Biochemist: The target is a glutathione S-transferase from flowering plants, and the binder is a 63-residue minibinder.

Target: MAGEEVILLSVYPSMFSMRVRIALAEKGVKYELKEEDLTNKSLLLLEMNSVHKKVPVLLHNGKPILESLIIVQYIDEVWHDKNPLEPSDPYERAQARFWADFIDKKVPCKISLQWAAKGEELEAAKKEFIEALKVLEGELGDKPYFGGEEFGYVDVALIPFYSWFHAYETCGNFKIGAQCPKFAAWAKRCMQRESVSKSLADPEKVYDFVLILKKYCGVE

Starting design: GSKLSDEEFEEFREMFKEAAKKFREAAREASENGNSDSMSDLFSAFEELADLYFQFQKALDRR

Modelled complex:
């Protein structure tokens, strides 16, 4: 009934698109993946997300749902009977949403800054990134997942960035596992889930891209 | 196998160079200001660079 037509507008390297792919896979929802070209965006994308003109966009029976974490909430509500992602308790749900917001404000920008920074700026970006991961590691505590005993909403929000960790560690000359061992163990647990391992970009392909990116950013 | 022309390779290099300039400028602004708009612009520029690279990789692999 709720799964008549599901289309995801996506690009391969988008960590935000990976969130939606994981959520759909956790629910066992069949969908059509439509790859976009951000340098030549389709008329469909421009029409369905006229406000931001960005991926991901979920089309459910022709109706667009925008913003990756809003899309994940929508998926969780529509297909609520399988692998719930958000807690039923309103306080716990508010806390999960707080941590997803923390991730969005701290993680993508710190990863991105590393590719363009040198010297003291690079070291500052590395320090800030590790500090953010330590805060998240504190919230994880002794739980197997941020969702507790079960894989949940915060885990979906965060795990897509793992696809970039090899590149980030190599370019920054540090090891996340040395400074955040519980976080590293958590990532490996998440990767054991088929929904995660099949939805993330290939770390080796991401690393190859970053080598080229650094060349263009570093030669100036 | 088929090959891309020298002109097609040069077009990619110029497009990537321009996207990289946009990314570097966005990174500088984000580092200086750190507000939500400059951080959003930085990540958007990053995604455009990544997508351009992977689109080019697809073109190299086509038959």
């Amino acid at each position: 009934m709720a799964g008549e037509e599901v289309i995801l507008l996506s690009v391969y390297p988008s960590m935000f698109s990976m969130r939606v792919r994981i959520a759909l896979a956790e629910k066992g929802v069949k969908y059509e993946l439509k790859e976009e070209d951000l340098t030549n965006k389709s008329l469909l994308l421009l029409e369905m997300n006229s406000v931001h003109k960005k991926v991901p966009v979920l089309l459910h029976n022709g109706k667009p749902i925008l913003e990756s974490l809003i899309i994940v909430q929508y998926i969780d509500e529509v297909w609520h009977d399988k692998n719930p992602l958000e807690p039923s308790d309103p306080y716990e749900r508010a806390q999960a949403r707080f941590w997803a917001d923390f991730i969005d404000k701290k993680v993508p920008c710190k990863i991105s800054l590393q590719w363009a920074a040198k010297g003291e700026e690079l070291e500052a970006a590395k320090k800030e990134f590790i500090e953010a991961l330590k805060v998240l590691e504190g919230e994880l505590g002794d739980k197997p997942y941020f969702g507790g005993e079960e894989f949940g909403y915060v885990d979906v929000a965060l795990i897509p960035f793992y696809s970039w960790f090899h590149a980030y560690e190599t370019c920054g000359n540090f090891k996340i596992g040395a400074q955040c061992p519980k976080f590293a163990a958590w990532a490996k647990r998440c990767m054991q889930r088929e929904s995660v391992s099949k939805s993330l970009a290939d770390p080796e392909k991401v690393y190859d891209f970053v080598l080229i990116l650094k060349k263009y950013c570093g030669v100036e | 196998g088929s090959k891309l022309s020298d002109e097609e390779f040069e077009e990619f290099r110029e497009m990537f160079k321009e996207a990289a300039k946009k990314f570097r400028e966005a990174a500088r602004e984000a580092s200086e200001n750190g507000n939500s708009d400059s951080m959003s612009d930085l990540f958007s520029a990053f995604e455009e660079l990544a997508d351009l690279y992977f689109q080019f990789q697809k073109a190299l692999d086509r038959r």

How does it sit?

Structural biologist: The structures and binding outcomes here are all computed, with nothing measured. The binder presents two helices. The first lays F16, F23 and R24 against the target helix that carries F209, L213, Y216 and C217. The second, from M39 to Q55, runs from the target's helical C109 and S112 to its loops around P13 and L38.

Biochemist: Suppose someone swaps in S44->F on the binder's second helix. Is that an upgrade for binding?

Structural biologist: No, the prediction is more of a wash. Serine hydrogen-bonds to the target's K54, whereas phenylalanine rests against that lysine, and binder Y53 picks up target I212. Packing may make up for the lost bond. The starting design remains the baseline, our best so far.

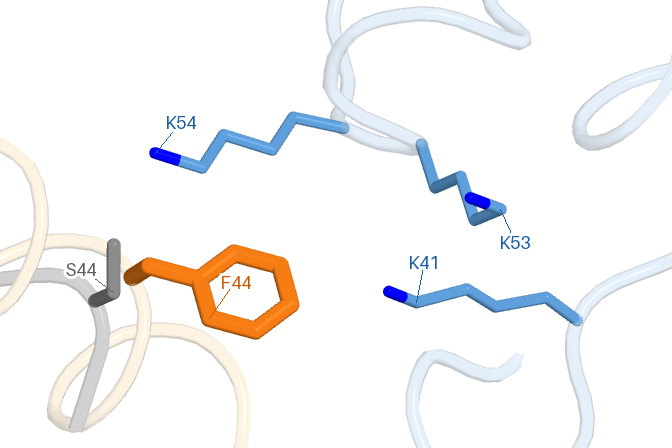
S44->F is shown near target K41, K53 and K54, with the old side chain gray, the new one orange and target residues blue. In every panel, a dashed line is a polar contact in that particular model; the discussion ignores those that don't recur across predictions.

Biochemist: Does the Q55->N variant show enhanced affinity over the baseline?

Structural biologist: No, predicted affinity is comparable, so Q55 stays. Glutamine hydrogen-bonds to the backbone of target E36 and lies against D37. The shorter asparagine bonds to D37 instead, apparently an even trade. Binder Y53 again meets target I212.

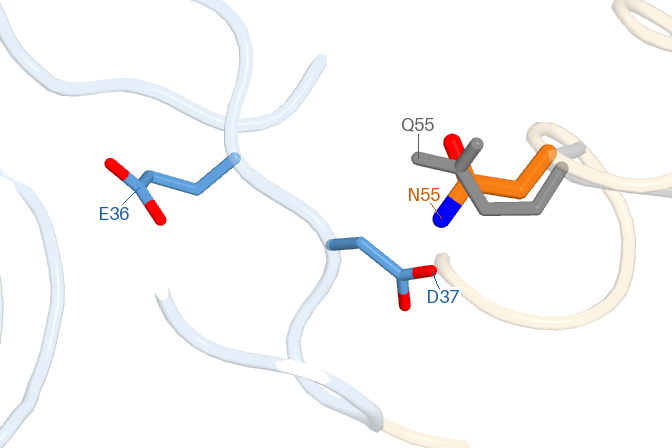
Q55->N is shown with target E36 and D37.

Biochemist: Could L42->K weaken the interaction?

Structural biologist: Yes, it likely does, so leucine stays. In the second helix, L42 nestles against the target's S112 and L113. With lysine, the model cannot place the binder reliably, leaving no new contacts to interpret. A plausible reason is the cost of burying a charge against uncharged residues.

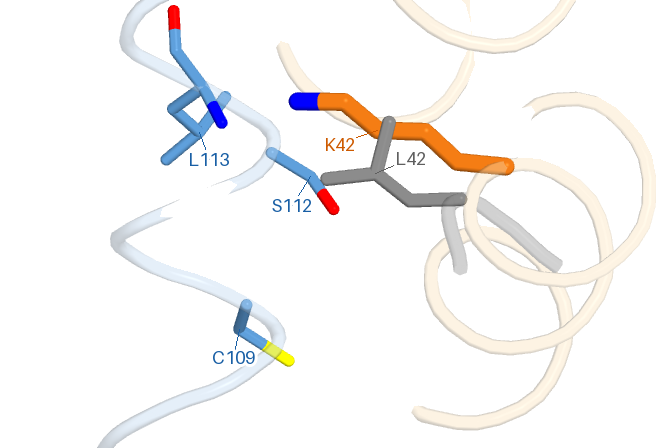
L42->K is shown with target C109, S112 and L113.

Biochemist: Can the A50->M variant out-bind the baseline?

Structural biologist: No, it is predicted to tie, and alanine stays. Both residues touch target P13 and F209, and methionine also reaches W164. Elsewhere, binder Y53 gains target I212 while binder Q55 loses D37. There seems to be room here, but little reward for filling it.

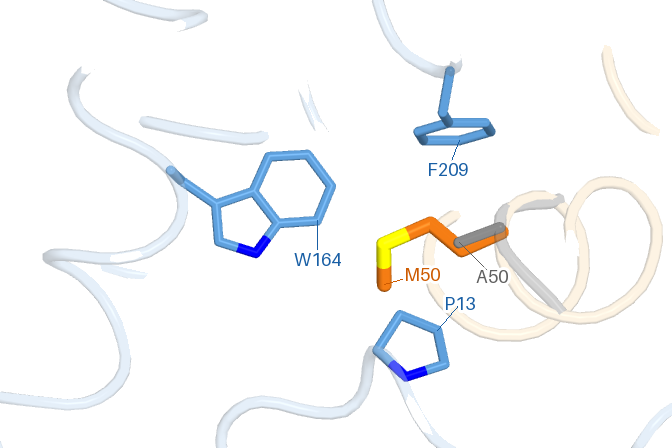
A50->M is shown with target P13, W164 and F209.

Biochemist: What if the next round puts in E47->R? Is that an upgrade?

Structural biologist: No, a predicted downgrade, so E47 stays. Glutamate accepts a hydrogen bond from S14 in a target loop. The arginine variant has no trustworthy binding arrangement. Arginine is longer, positive and a hydrogen-bond donor, so it may suit this spot poorly, especially with target K54 nearby.

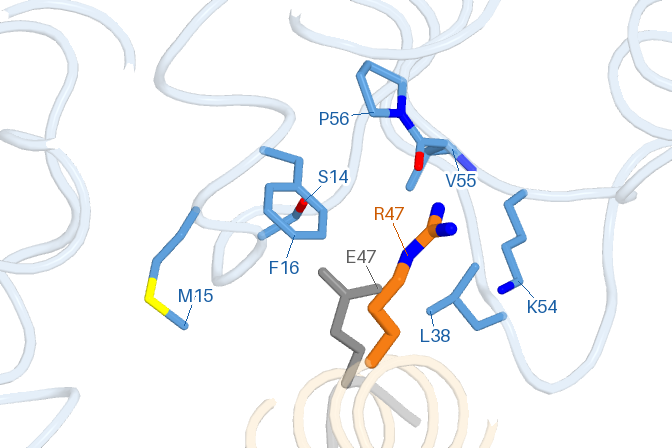
E47->R is laid onto the earlier design's pose, with target residues including S14, F16 and K54.

Biochemist: Does D51->S give enhanced affinity?

Structural biologist: Yes, predicted affinity is enhanced, and this becomes the baseline. Aspartate touches target V11 and L38 and hydrogen-bonds to the L38 backbone, but sits close to the target's negative D37. Serine keeps those contacts without the charge, so relief from repulsion is the likely explanation. Binder S31 also gains a hydrogen bond to target E121. The contact between binder Y53 and target I212 appears too, though it accompanied earlier ties.

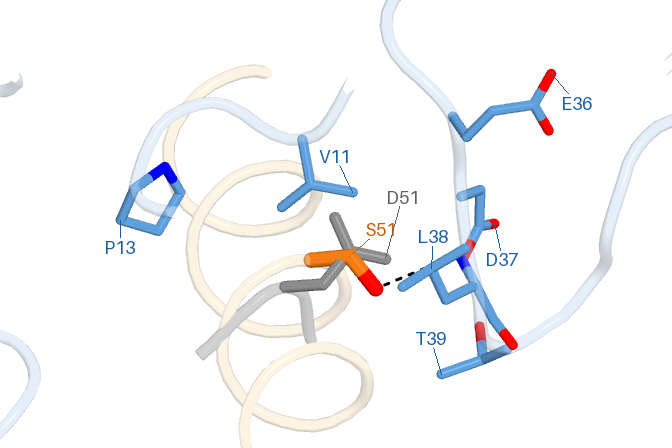
D51->S is shown with target residues including V11, D37 and L38.

Biochemist: Could A19->Y, on the first helix, weaken binding?

Structural biologist: Unlikely; it should strengthen it, so Y19 joins S51 in the baseline. Alanine makes no lasting contact, while tyrosine reaches T39 in a target loop. The large ring presumably spans a gap that a methyl group cannot.

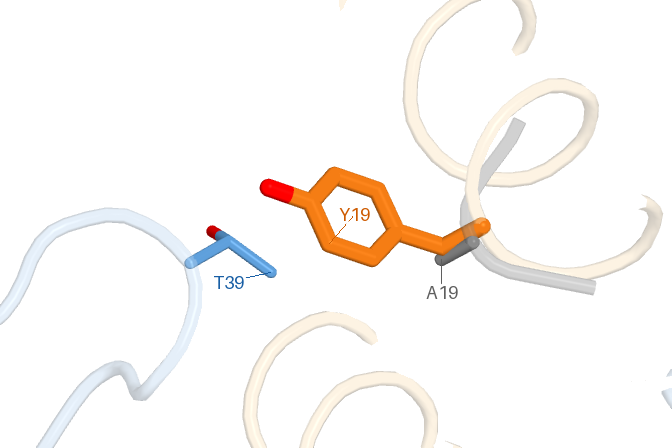
A19->Y is shown with target T39.

Biochemist: Can F43->I out-bind that baseline?

Structural biologist: Yes, the prediction says it can, and I43 is carried forward. Phenylalanine on the second helix touches the target's M15, F16 and P108. Isoleucine gives up M15 but keeps the others. Meanwhile binder E47 gains contact with target F16, and binder L49 with target L213. A smaller hydrophobic side chain may let the helix settle more snugly.

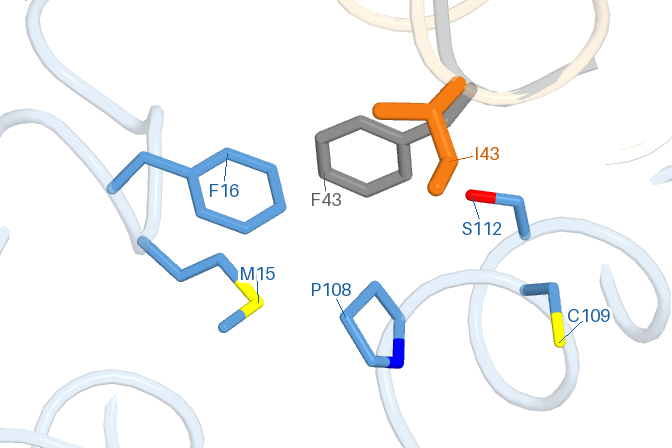
F43->I is shown with target residues including M15, F16 and P108.

Biochemist: Suppose we take M39->R. Is binding any better?

Structural biologist: No, it is computed as a wash, so methionine stays. Both side chains lie against target C109. Arginine's hydrocarbon stem can probably stand in for methionine here, early in the second helix.

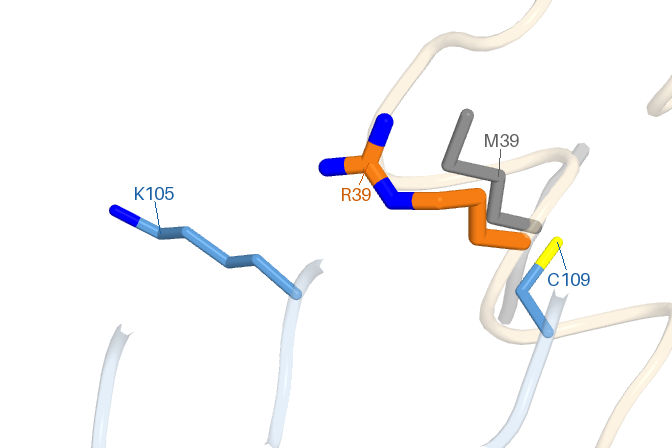
M39->R is shown with target K105 and C109.

Biochemist: Does I43->L enhance affinity over the baseline?

Structural biologist: No, the two are modelled as comparable, and isoleucine stays. Leucine keeps target P108 and exchanges target F16 for C109. That fits the idea that this spot favors a medium aliphatic side chain, with the branching mattering little.

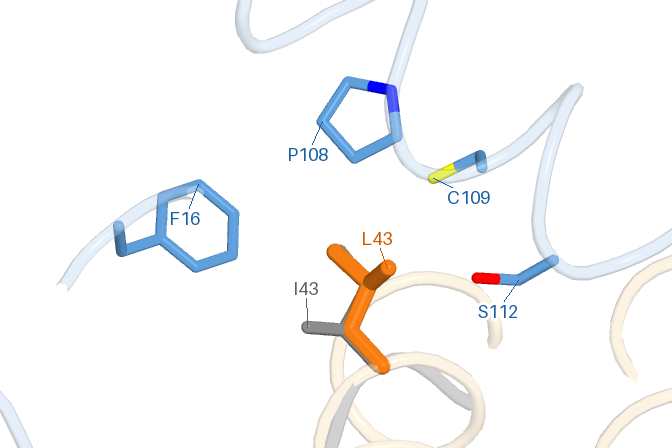
I43->L is shown with target F16, P108, C109 and S112.

Biochemist: Could the binder mutation F16->Q weaken the interaction?

Structural biologist: Yes, it is expected to, so phenylalanine stays. Its ring, on the first helix, covers the target's F209, I212, L213 and Y216. Glutamine keeps only Y216, and the hydrogen bond from binder S44 to target K54 also goes. A polar amide seems a poor cover for this greasy patch.

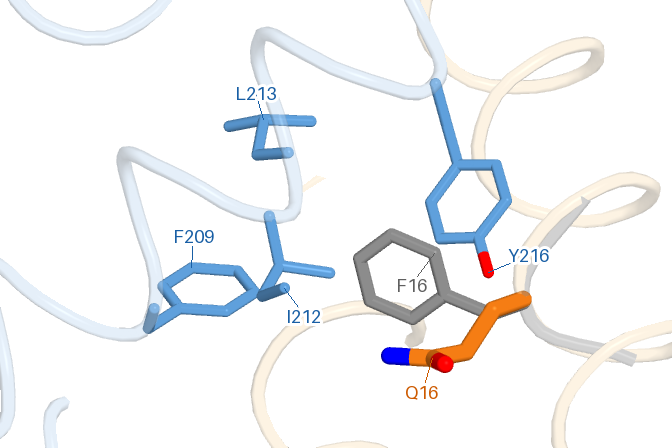
Binder F16->Q is shown with target F209, I212, L213 and Y216.

Biochemist: Can the F23->Y variant out-bind the baseline?

Structural biologist: No, it ties in the prediction, so F23 stays. This first-helix ring sits among target S112, W115, A116, L213 and C217. Tyrosine loses W115 but adds hydrogen bonds to the backbone of S112 and A116. Those may only repay the lost packing and the cost of taking a hydroxyl out of water.

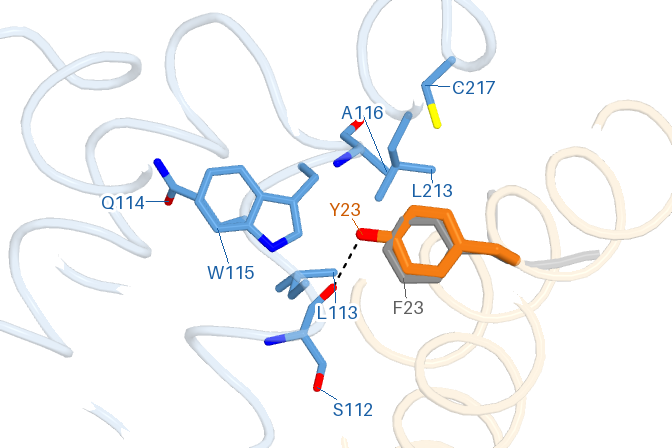
F23->Y is shown with target residues including S112, W115, A116 and C217.

Biochemist: Suppose F46->D goes into the second helix. Is that an upgrade?

Structural biologist: No, it is a predicted wash, and F46 stays. Phenylalanine touches target S112, W115, W164, F209 and L213. Aspartate keeps only S112, now with a hydrogen bond. Binder A50 gains target P13, while binder Q55 loses its bond to the target's E36 backbone. The contacts do not explain why shedding so much packing costs so little.

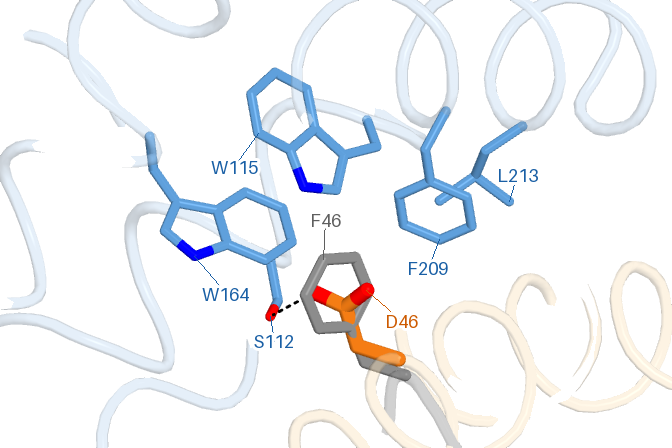
F46->D is shown with target S112, W115, W164, F209 and L213.

Biochemist: Does F46->T show enhanced affinity?

Structural biologist: No, predicted affinity is comparable, and the baseline holds. Threonine also trades the ring's packing for a hydrogen bond to target S112, and binder A50 again gains target P13. Binder A20, E47 and L49 lose touch with target Y216, F16 and L213, respectively. The bond to S112 may partly compensate in both variants.

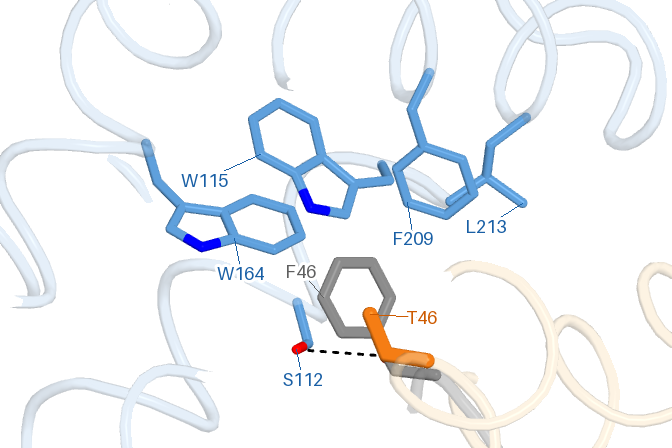
F46->T is shown with target S112, W115, W164, F209 and L213.

Biochemist: Could S44->G weaken binding?

Structural biologist: Unlikely; it should stay similar, and we keep serine. Glycine drops the hydrogen bond to target K54 and puts nothing in its place. Together with the phenylalanine result, this suggests the bond contributes little.

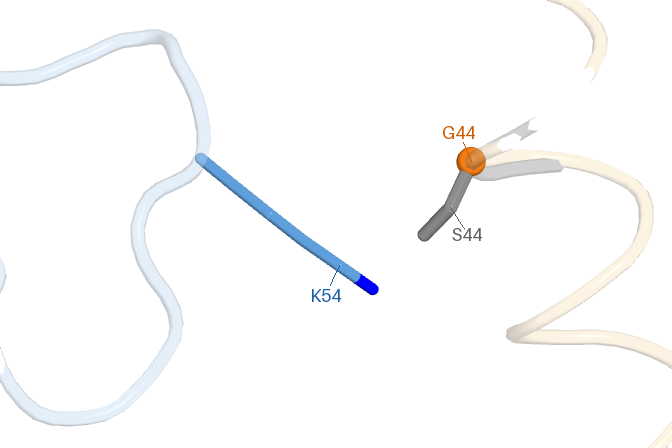
S44->G is shown with target K54.

Biochemist: Can the binder's M15->A out-bind the baseline?

Structural biologist: No, the computed result is a tie, so methionine stays. It only grazes target T39 from the first helix, and alanine makes no stable contact. There is probably little to lose.

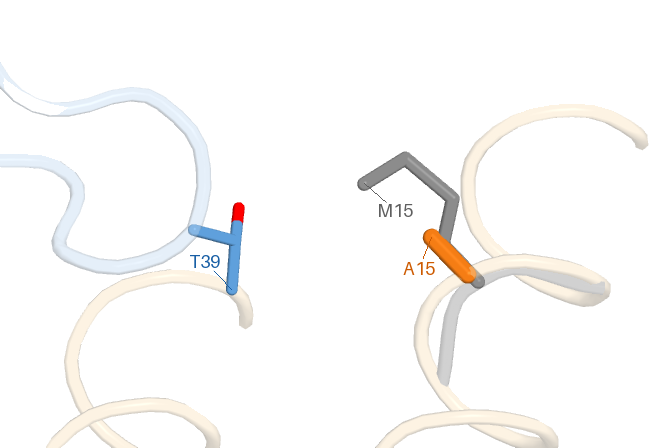
Binder M15->A is shown with target T39.

Biochemist: What about F16->G in the binder? Is that an upgrade?

Structural biologist: No, a predicted downgrade, and the ring stays. Glycine abandons target F209, I212 and L213 and just brushes Y216. It may also loosen the helix, but glutamine fares worse than the baseline too, so lost hydrophobic packing is the likelier shared cause.

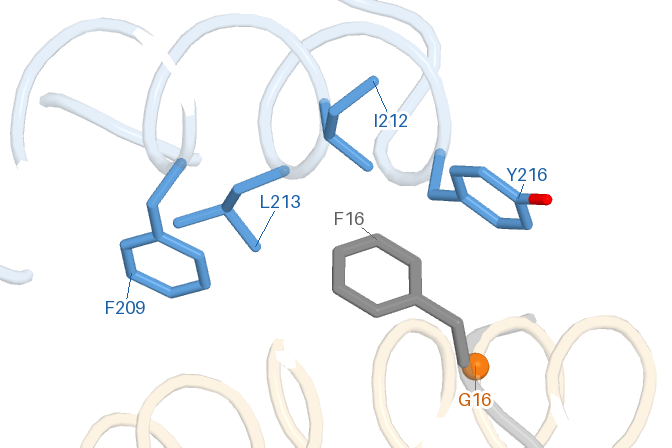
Binder F16->G is shown with target F209, I212, L213 and Y216.

Biochemist: Does E48->R enhance affinity?

Structural biologist: No, it is predicted to be comparable, so E48 stays. Either side chain leans on target L38 from the second helix. The contact probably uses the hydrocarbon stem, leaving the charge unimportant.

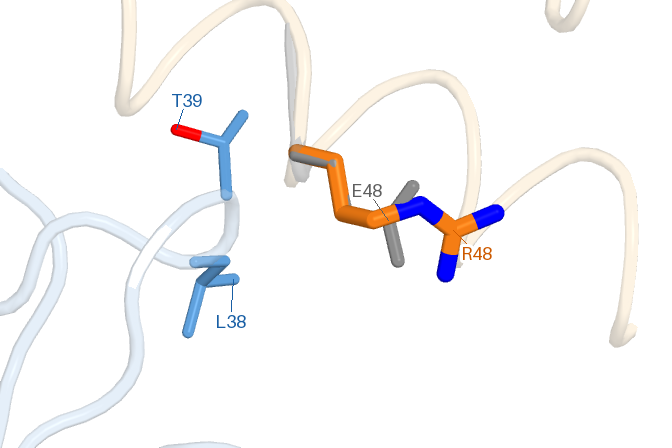
E48->R is shown with target L38 and T39.

Biochemist: Which design comes out best overall?

Structural biologist: The one carrying D51->S, A19->Y and F43->I. It is predicted to bind far better than the start, and its interface is modelled with confidence.

Final design: GSKLSDEEFEEFREMFKEYAKKFREAAREASENGNSDSMSDLISAFEELASLYFQFQKALDRR

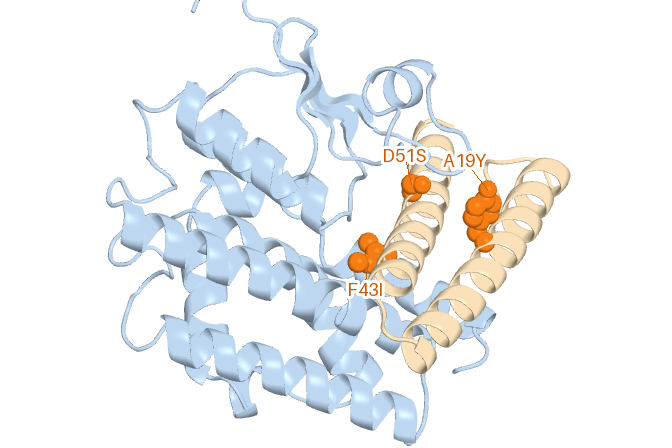
The whole final complex is shown with the target pale blue, the binder pale orange and the side chains that differ from the start as orange spheres.

Biochemist: So what does this target want from a binder?

Structural biologist: The predictions favor hydrophobic cover for its helices. That means a large nonpolar side chain like phenylalanine at binder position 16 against target F209, I212, L213 and Y216, leucine at 42 against S112 and L113, and isoleucine or leucine at 43 against P108. Either phenylalanine or tyrosine serves at 23.

Along the target's loops, they favor glutamate at binder position 47 for S14, a small neutral serine at 51 beside D37 and L38, and tyrosine at 19 to reach T39. Binder L49, Y53 and F54 also pack around target F209, though their importance is untested.

Binder positions 15, 39, 44, 48, 50 and 55 tolerate the substitutions tried, as does 46 despite its extensive packing. The predictions argue against glutamine or glycine at 16, lysine at 42, arginine at 47, a bulky ring at 43 and a negative charge at 51.